# Editing a nanobody against flavodoxin

The target is flavodoxin from a Lachnospiraceae bacterium.

Target sequence: MSKVAIIYYSQTGNTKAMAEGIAEGVRANGGEATLYIPQEVKPYMVRDCSAIALGCPAMRFEQLDDDIFEPAYEAIKPEFPGKKIALFGSYGWGGGEWMRTWEDEIQKEGIQLAAESVICCETPNSEVMEECRQLGRKLS

Starting nanobody, numbered sequentially along the chain: DVQLQESGGGLVQAGGSLRLSCAASGSLSSMQEVGWWRQAPGKEREFVARINDQGSILLADSVKGRFTISIDSAENTLALQMNRLKPEDTAVYYCFAHRRRDYWGQGTQVTVSS

Modelled complex:
């Protein structure tokens, strides 16, 4: 049984909804999904996971949240080698620029993403929620 | 691959109006986001307006009350109605769409004379 950690930051609920869709896809494919907010997750909690999905919405100036999300992300990052890693999040405008920046940075650190990142402009619609479920299936 | 082509740019006096149009080779209604950006000489490209896949409209503060964005589903075009134009609206205007990746038009020049 694949163990998948889904770690997300969400202020408006959009990224949280995406995280829940990913969890549905993991479970529908027979995997075990655990959702974490950044404040509660520690490296040992994800050590035995085969995959980690990371969600952070586009913040002001098209960046990741540096107050809550980024510290947890940096603490968990040593656990990434050997795992399937995927990214997701919601944004307000500007297409996927924050996600492309995030993808570029993580790849420069030697992490290869296991799937195409899932993004949406504000609230995820049914098509995006299905993409989230498919991402969950790929991670499980 | 989606191709975007702007039209309707030109020279207009301050206080005047202009309507930009963007034709797309693929369905605009299938995009997560469609919109307009602009770039004045020597400045970075800046956001103007967008419509998301649920019809929610967002306008930059500098154009609120003056600009209106819309989609014509029958013609598969994105429009930007620009009223009460100011010299500071002078820029190259770019049509923008996003689904999985960004698509940009080549731009149309808008010049507002004082």
């Amino acid at each position: 049984m694949s163990k998948v950690a889904i770690i997300y930051y969400s202020q408006t609920g959009n990224t949280k909804a995406m995280a829940e869709g990913i969890a549905e896809g993991v479970r529908a494919n027979g995997g075990e999904a655990t959702l974490y907010i950044p404040q509660e997750v520690k490296p040992y909690m994800v050590r035995d996971c085969s995959a980690i999905a990371l969600g952070c919405p586009a913040m002001r100036f098209e960046q990741l949240d540096d107050d809550i999300f980024e510290p947890a992300y940096e603490a968990i990052k040593p656990e990434f080698p050997g795992k399937k890693i995927a990214l997701f999040g919601s944004y307000g405008w500007g297409g996927g620029e924050w996600m492309r920046t995030w993808e570029d940075e993580i790849q420069k650190e030697g992490i290869q993403l296991a799937a195409e990142s899932v993004i949406c402009c504000e609230t995820p619609n049914s098509e995006v929620m299905e993409e989230c479920r498919q991402l969950g299936r790929k991670l499980s | 691959d989606v191709q975007l082509q702007e039209s309707g740019g030109g020279l207009v006096q301050a206080g005047g109006s202009l309507r930009l149009s963007c034709a797309a080779s693929g369905s605009l209604s299938s995009m997560q986001e469609v919109g307009w950006w602009r770039q004045a000489p020597g400045k970075e490209r800046e956001f103007v307006a967008r419509i998301n896949d649920q019809g929610s409209i967002l306008l930059a503060d500098s154009v609120k009350g003056r600009f209106t964005i819309s989609i014509d589903s029958a013609e598969n075009t994105l429009a930007l109605q620009m009223n009460r134009l100011k010299p500071e609206d002078t820029a190259v205007y770019y049509c923008f769409a996003h689904r999985r990746r960004d698509y940009w038009g080549q731009g149309t020049q808008v010049t507002v004379s004082s």

All structures and binding effects here are computed, and none has been measured.

## The binder's CDR3 loop

Is the mutant carrying R99H and D102N affinity-enhancing, affinity-reducing or neutral?

Prediction: affinity-enhancing, so it becomes the current lead. Binder Arg99 forms a salt bridge with target Glu127, which His99 replaces with a hydrogen bond. Binder Asp102 pairs with target Arg100, whereas Asn102 rests against target Gly95. The binder's own Arg100 loses its bridge to target Glu116. Neutral polar groups may fit this edge better than charges, though neither edit can be credited separately.

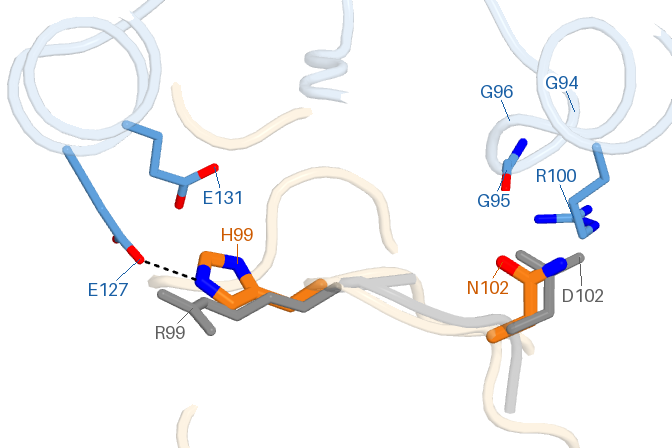
D102N and R99H near target Gly95, Arg100 and Glu127, with old side chains gray, new ones orange and target residues blue. In every panel, a dashed line is a polar contact in that particular model; the text goes by what most predictions agree on, which may be fewer bonds.

## CDR2 and its neighbors

Is binding gained or reduced with R50F and D53V?

Prediction: greatly reduced, with no reliable binding pose. In CDR2, binder Arg50 hydrogen-bonds to the target's Gly92 backbone, lies against Cys121 and forms a salt bridge with Glu122. Binder Asp53 hydrogen-bonds to target Asn125. The hydrophobic replacements cannot supply these polar bonds, a likely cause of the drop.

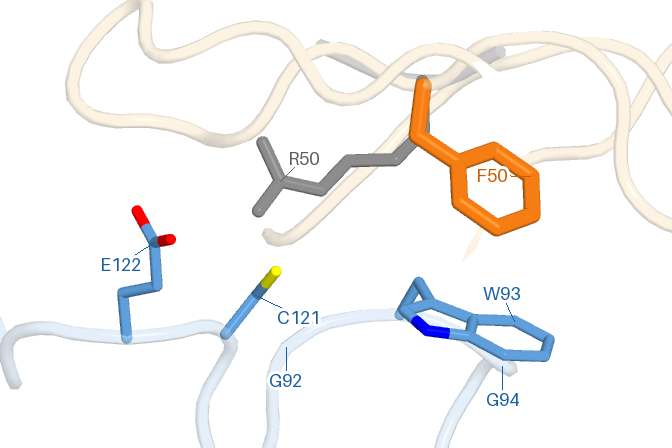
R50F, overlaid on the earlier pose, near target Gly92, Cys121 and Glu122.

Would one expect S56Y with H98I to bind less well than the current lead?

Prediction: yes, far less well, and the model cannot place it confidently. Binder Ser56 hydrogen-bonds to target Glu122, while binder His98 touches target Gly95 and Ile119 and bonds to the Gly95 backbone. Tyrosine may be too bulky, and isoleucine's side chain cannot hydrogen-bond.

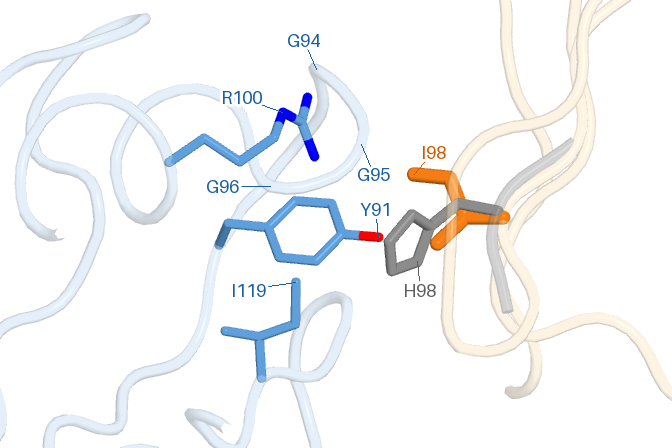
H98I, overlaid on the earlier pose, near target Tyr91, Gly95 and Ile119.

What's the binding verdict on R50K with D53L?

Prediction: unfavorable, with much weaker binding and an uncertain pose. Lysine keeps the charge at binder position 50 but may not span target Gly92 and Glu122 as arginine does. Leucine also removes the bond to target Asn125, so either edit could be responsible.

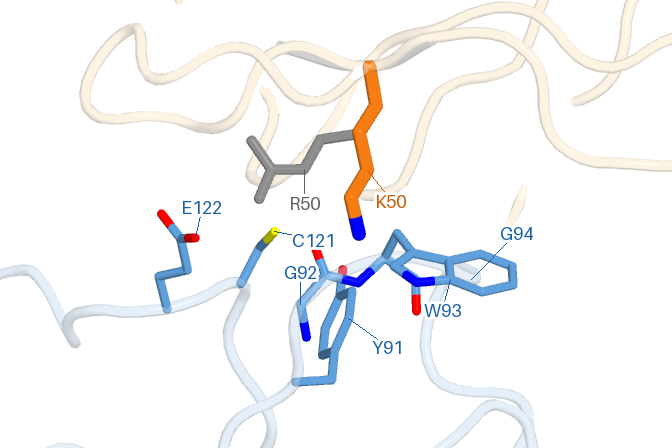
R50K, overlaid on the earlier pose, near target Gly92, Trp93 and Glu122.

If the budget covers only improvements, does D53H with H98S and R100H qualify?

Prediction: it qualifies; binding goes up, and all three edits join the current lead. Where binder Asp53 bonded to target Asn125, His53 lies against Asn125 and Cys121 and hydrogen-bonds to the Cys121 and Thr123 backbone. Binder His100 bonds to target Glu131, which the arginine only grazed. Binder Ser98 gives up most of histidine's contact.

Nearby, binder Gln32 gains a bond to the target's Cys121 backbone, while binder Ser56 loses its bond to Glu122. The new hydrogen bonds plausibly outweigh the losses.

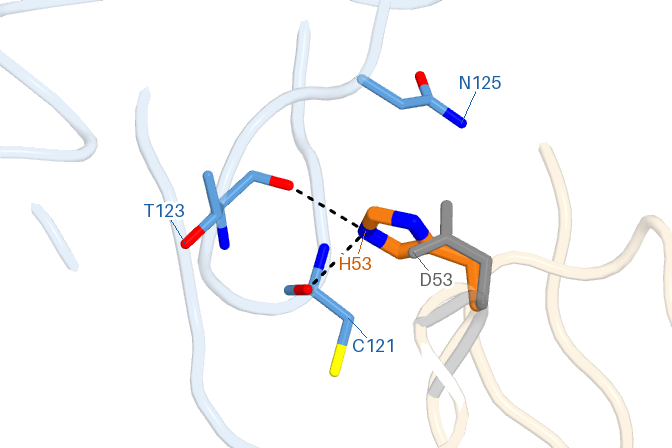
D53H near target Cys121, Thr123 and Asn125.

How should R50T with H53N and S98Y be classified?

Prediction: strongly affinity-reducing, with no dependable pose. Threonine at binder position 50 is uncharged and probably too short to reach target Glu122. Asparagine lacks the ring that binder His53 sets against target Cys121 and Asn125, and tyrosine may crowd target Gly95.

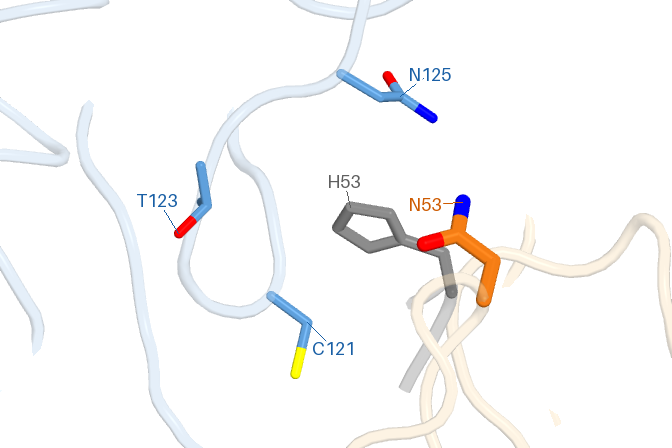
H53N, overlaid on the earlier pose, near target Cys121, Thr123 and Asn125.

## Around the target's Trp93 loop

Do E33G and S56G together gain or lose binding?

Prediction: they lose a great deal, and the pose becomes uncertain. Binder Glu33, in CDR1, lies against target Trp93 and hydrogen-bonds to the backbone of Gly94 and Gly95. Glycine removes all of this. Binder Ser56 only brushes target Glu122, making Glu33 the likelier loss, although a second glycine could also loosen CDR2.

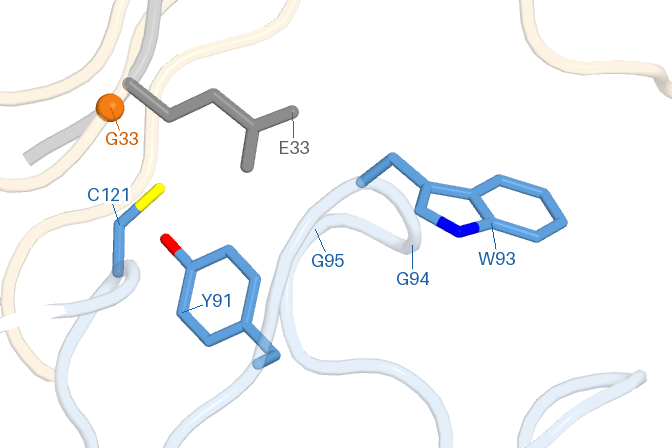
E33G near target Trp93, Gly94 and Gly95.

Should weaker binding be anticipated from L58K with N102S?

Prediction: yes, much weaker. Binder Lys58 still touches target Trp93, as leucine did, but brings a charge to a hydrophobic contact. Ser102 trades asparagine's packing and backbone bond at target Gly95 for a hydrogen bond to target Arg100. Binder Ser98 picks up Gly95, but binder His99 and His100 lose their bonds to target Glu127 and Glu131. That weakened grip on the helix may contribute.

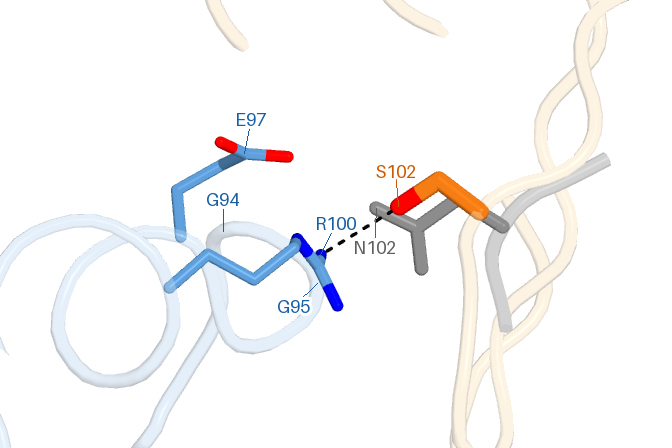
N102S near target Gly95, Glu97 and Arg100.

What is the verdict on E33L, S56R and S98G combined?

Prediction: very unfavorable, with no credible binding pose. Leucine at binder position 33 could still cover target Trp93, but cannot bond to the Gly94 and Gly95 backbone. As with glycine, the missing carboxylate is a suspect. The other edits replace lightly engaged serines, and their share is unknown.

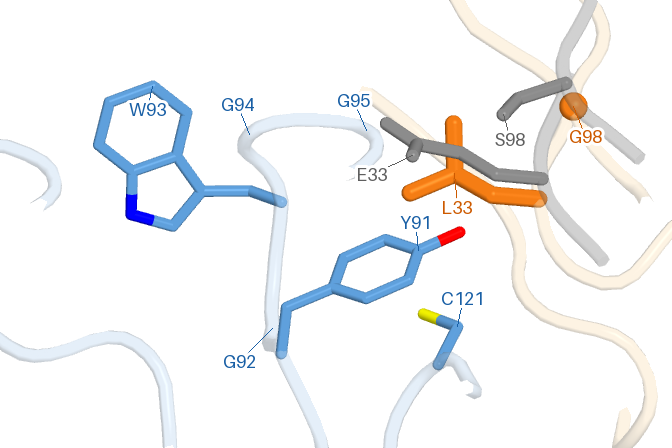
E33L and S98G near target Tyr91, Trp93, Gly94 and Gly95.

## Around target Glu122

Does R50P with S98N earn a place on a budget reserved for better binders?

Prediction: it doesn't; binding falls sharply and the pose is unresolved. Proline cannot reproduce binder Arg50's bonds to target Gly92 and Glu122, and may distort the binder's strand. Any effect of asparagine near target Gly95 is obscured.

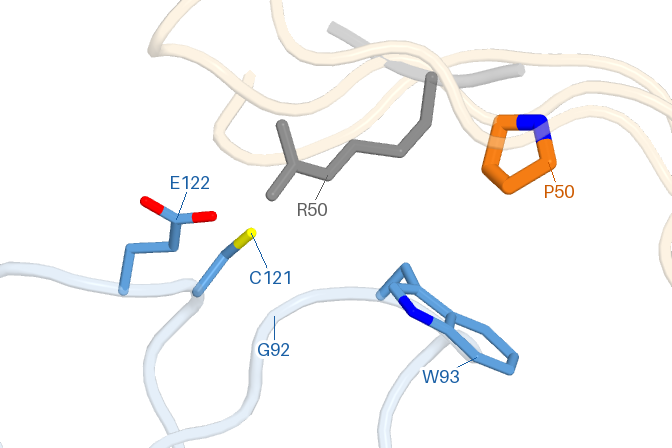
R50P near target Gly92, Cys121 and Glu122.

Is R50E alone enhancing, reducing or neutral for affinity?

Prediction: strongly reducing, with no trustworthy pose. This single edit shows that the modelled interface is sensitive to binder position 50. A negative charge replaces the partner of target Glu122, probably turning attraction into repulsion.

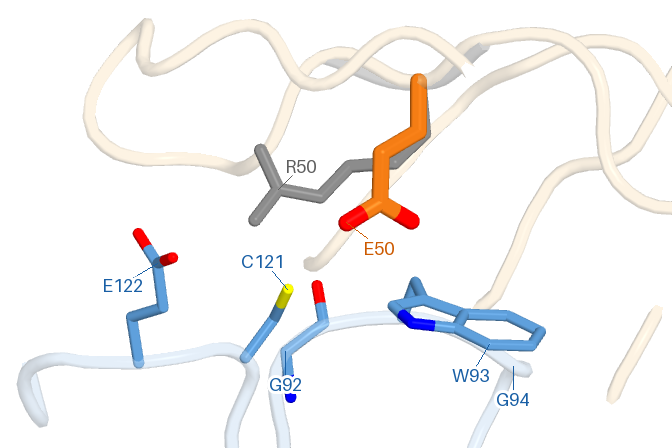
R50E, overlaid on the earlier pose, near target Gly92, Cys121 and Glu122.

Is binding gained or reduced by S56H with L58Y?

Prediction: heavily reduced, and no pose stands out. Binder Ser56 sits at the edge of target Glu122, and binder Leu58 rests on target Trp93. Adding rings at both nearby positions may overcrowd this face of CDR2.

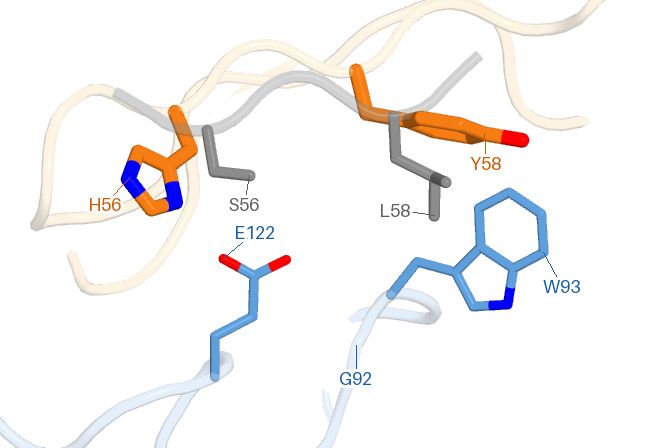
L58Y and S56H near target Gly92, Trp93 and Glu122.

Would S56R, S98N and H100D together be expected to trail the current lead?

Prediction: yes, by a wide margin, with the pose in doubt. Binder His100 hydrogen-bonds to target Glu131, and aspartate would put a negative charge beside that acidic helix. Repulsion is plausible, though both lightly engaged serines also grow larger.

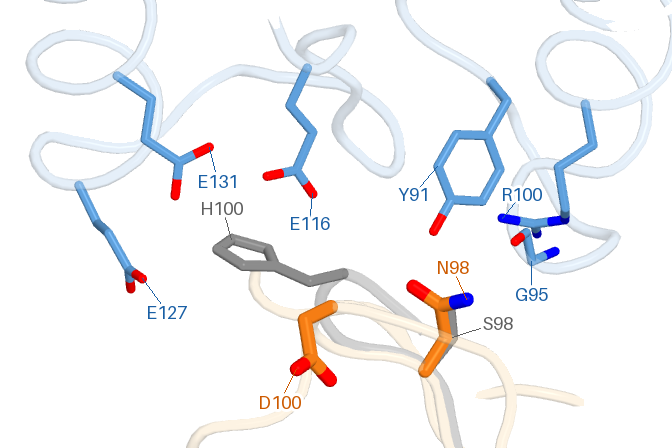
S98N and H100D, overlaid on the earlier pose, near target Gly95, Glu127 and Glu131.

What's the verdict on R50K by itself?

Prediction: unfavorable, with far weaker binding and no reliable pose. Positive charge alone appears insufficient at binder position 50. Arginine's longer reach and broad, flat guanidinium group probably let it hold target Glu122 and the Gly92 backbone together, as lysine's single amine cannot.

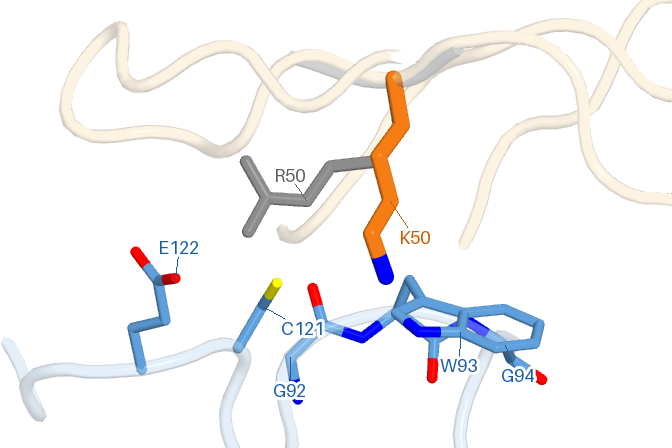
R50K, overlaid on the earlier pose, near target Gly92, Cys121 and Glu122.

With funds only for gains in binding, does R50Q with S56R qualify?

Prediction: it doesn't; binding drops steeply and the binder cannot be placed with confidence. Glutamine can hydrogen-bond but cannot form the salt bridge with target Glu122. An arginine at binder position 56, also near Glu122, does not compensate, suggesting that placement matters as much as charge.

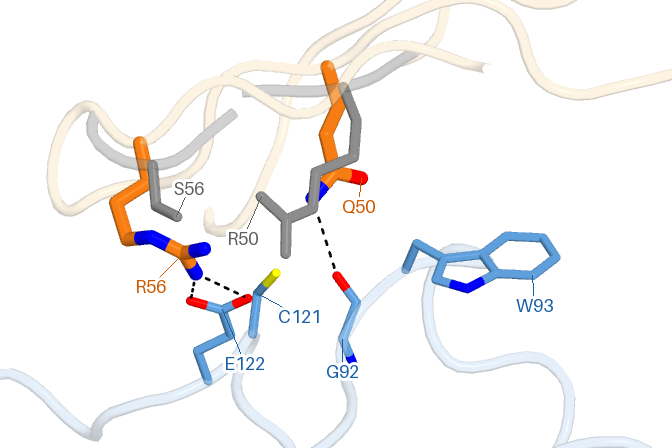
R50Q and S56R near target Gly92, Cys121 and Glu122.

Which class fits S56Y with L58V and S98Y?

Prediction: markedly affinity-reducing, with an unsettled pose. Valine shortens the binder side chain that touches target Trp93. The tyrosines add bulk where serines only skim target Glu122, Tyr91 and Gly95. A light contact need not mean there is room to fill.

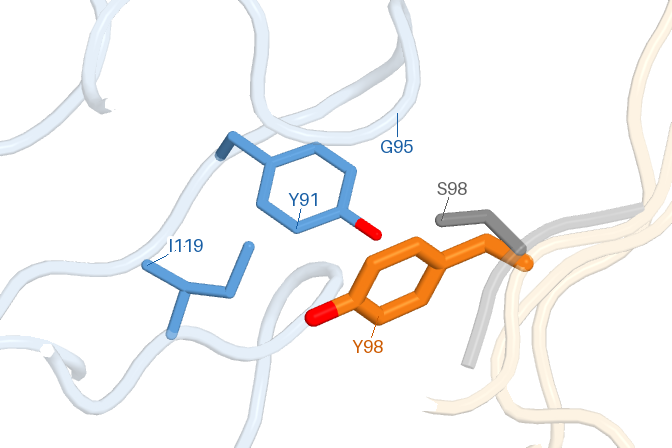
S98Y, overlaid on the earlier pose, near target Tyr91, Gly95 and Ile119.

## Around target Thr123 and Asn125

Does binding rise or fall with H53L and N102Y?

Prediction: it falls a long way, leaving no convincing pose. Leucine cannot make binder His53's bonds to the target's Cys121 and Thr123 backbone. Tyrosine may be too large for the spot where binder Asn102 bonds to target Gly95. Either could explain the result.

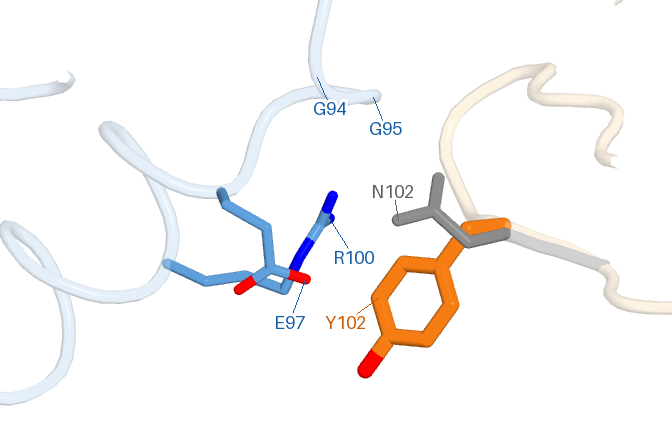
N102Y, overlaid on the earlier pose, near target Gly95, Glu97 and Arg100.

Would one anticipate Q54N to bind less well than the current lead?

Prediction: no, better binding is anticipated, and this mutant becomes the current lead. Binder Gln54 only grazes target Thr123, while Asn54 hydrogen-bonds to its backbone. The shorter side chain seems to position the same amide better. Packing against target Cys121 also shifts from binder His53 to binder Glu33.

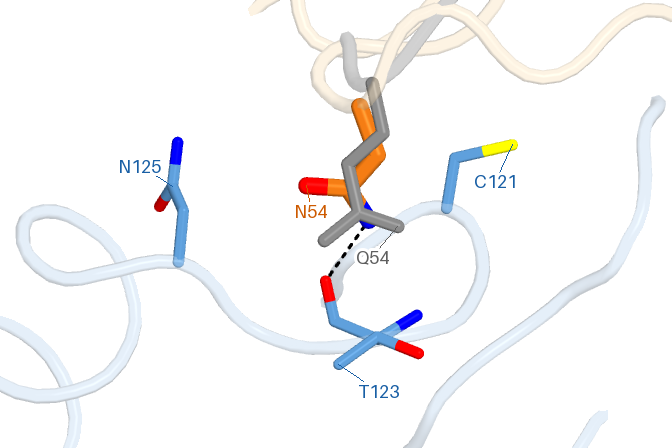
Q54N near target Cys121, Thr123 and Asn125.

## What this target wants

The best design carries D53H, Q54N, H98S, R99H, R100H and D102N. It has a confidently modelled interface and is predicted to bind far better than the starting nanobody.

Final sequence: DVQLQESGGGLVQAGGSLRLSCAASGSLSSMQEVGWWRQAPGKEREFVARINHNGSILLADSVKGRFTISIDSAENTLALQMNRLKPEDTAVYYCFASHHRNYWGQGTQVTVSS

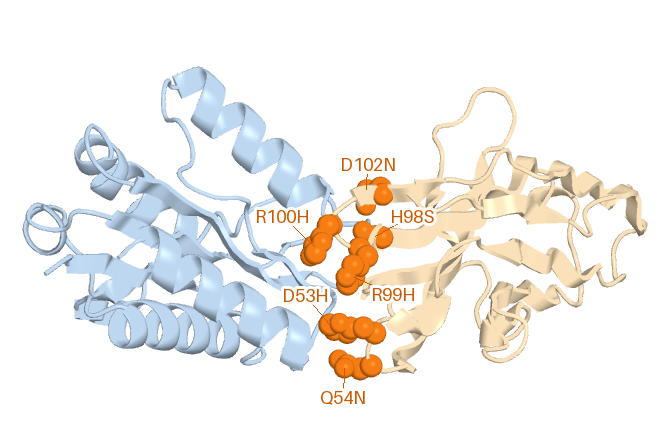
The whole final complex, with the target pale blue, the binder pale orange and side chains that differ from the start as orange spheres.

The predictions most clearly favor arginine at binder position 50, spanning target Gly92, Cys121 and Glu122. Every mutant that replaces it fares much worse, even with lysine as the only edit.

At the target's Trp93 loop, they favor binder Glu33 for bonding to Tyr91 and the Gly94 and Gly95 backbone, with hydrophobic Trp37, Phe47, Leu58 and Phe96 packing around it. From target Ile119 to Asn125, they favor polar binder residues, many of which bond to backbone: Gln32, Asn52, His53 and Asn54, with a small Ser56 beside Glu122. In CDR3, the favored set is a small Ser98, histidines at 99 and 100 facing target Glu127 and Glu131, and Asn102 against target Gly95 and Arg100.

The predictions argue against losing the carboxylate at binder position 33, aliphatic residues at 53, bulk at 56 or 98, replacing Leu58, and an acid at 100. These warnings come from combined edits, so they are less certain than the preferences for Arg50 and Asn54.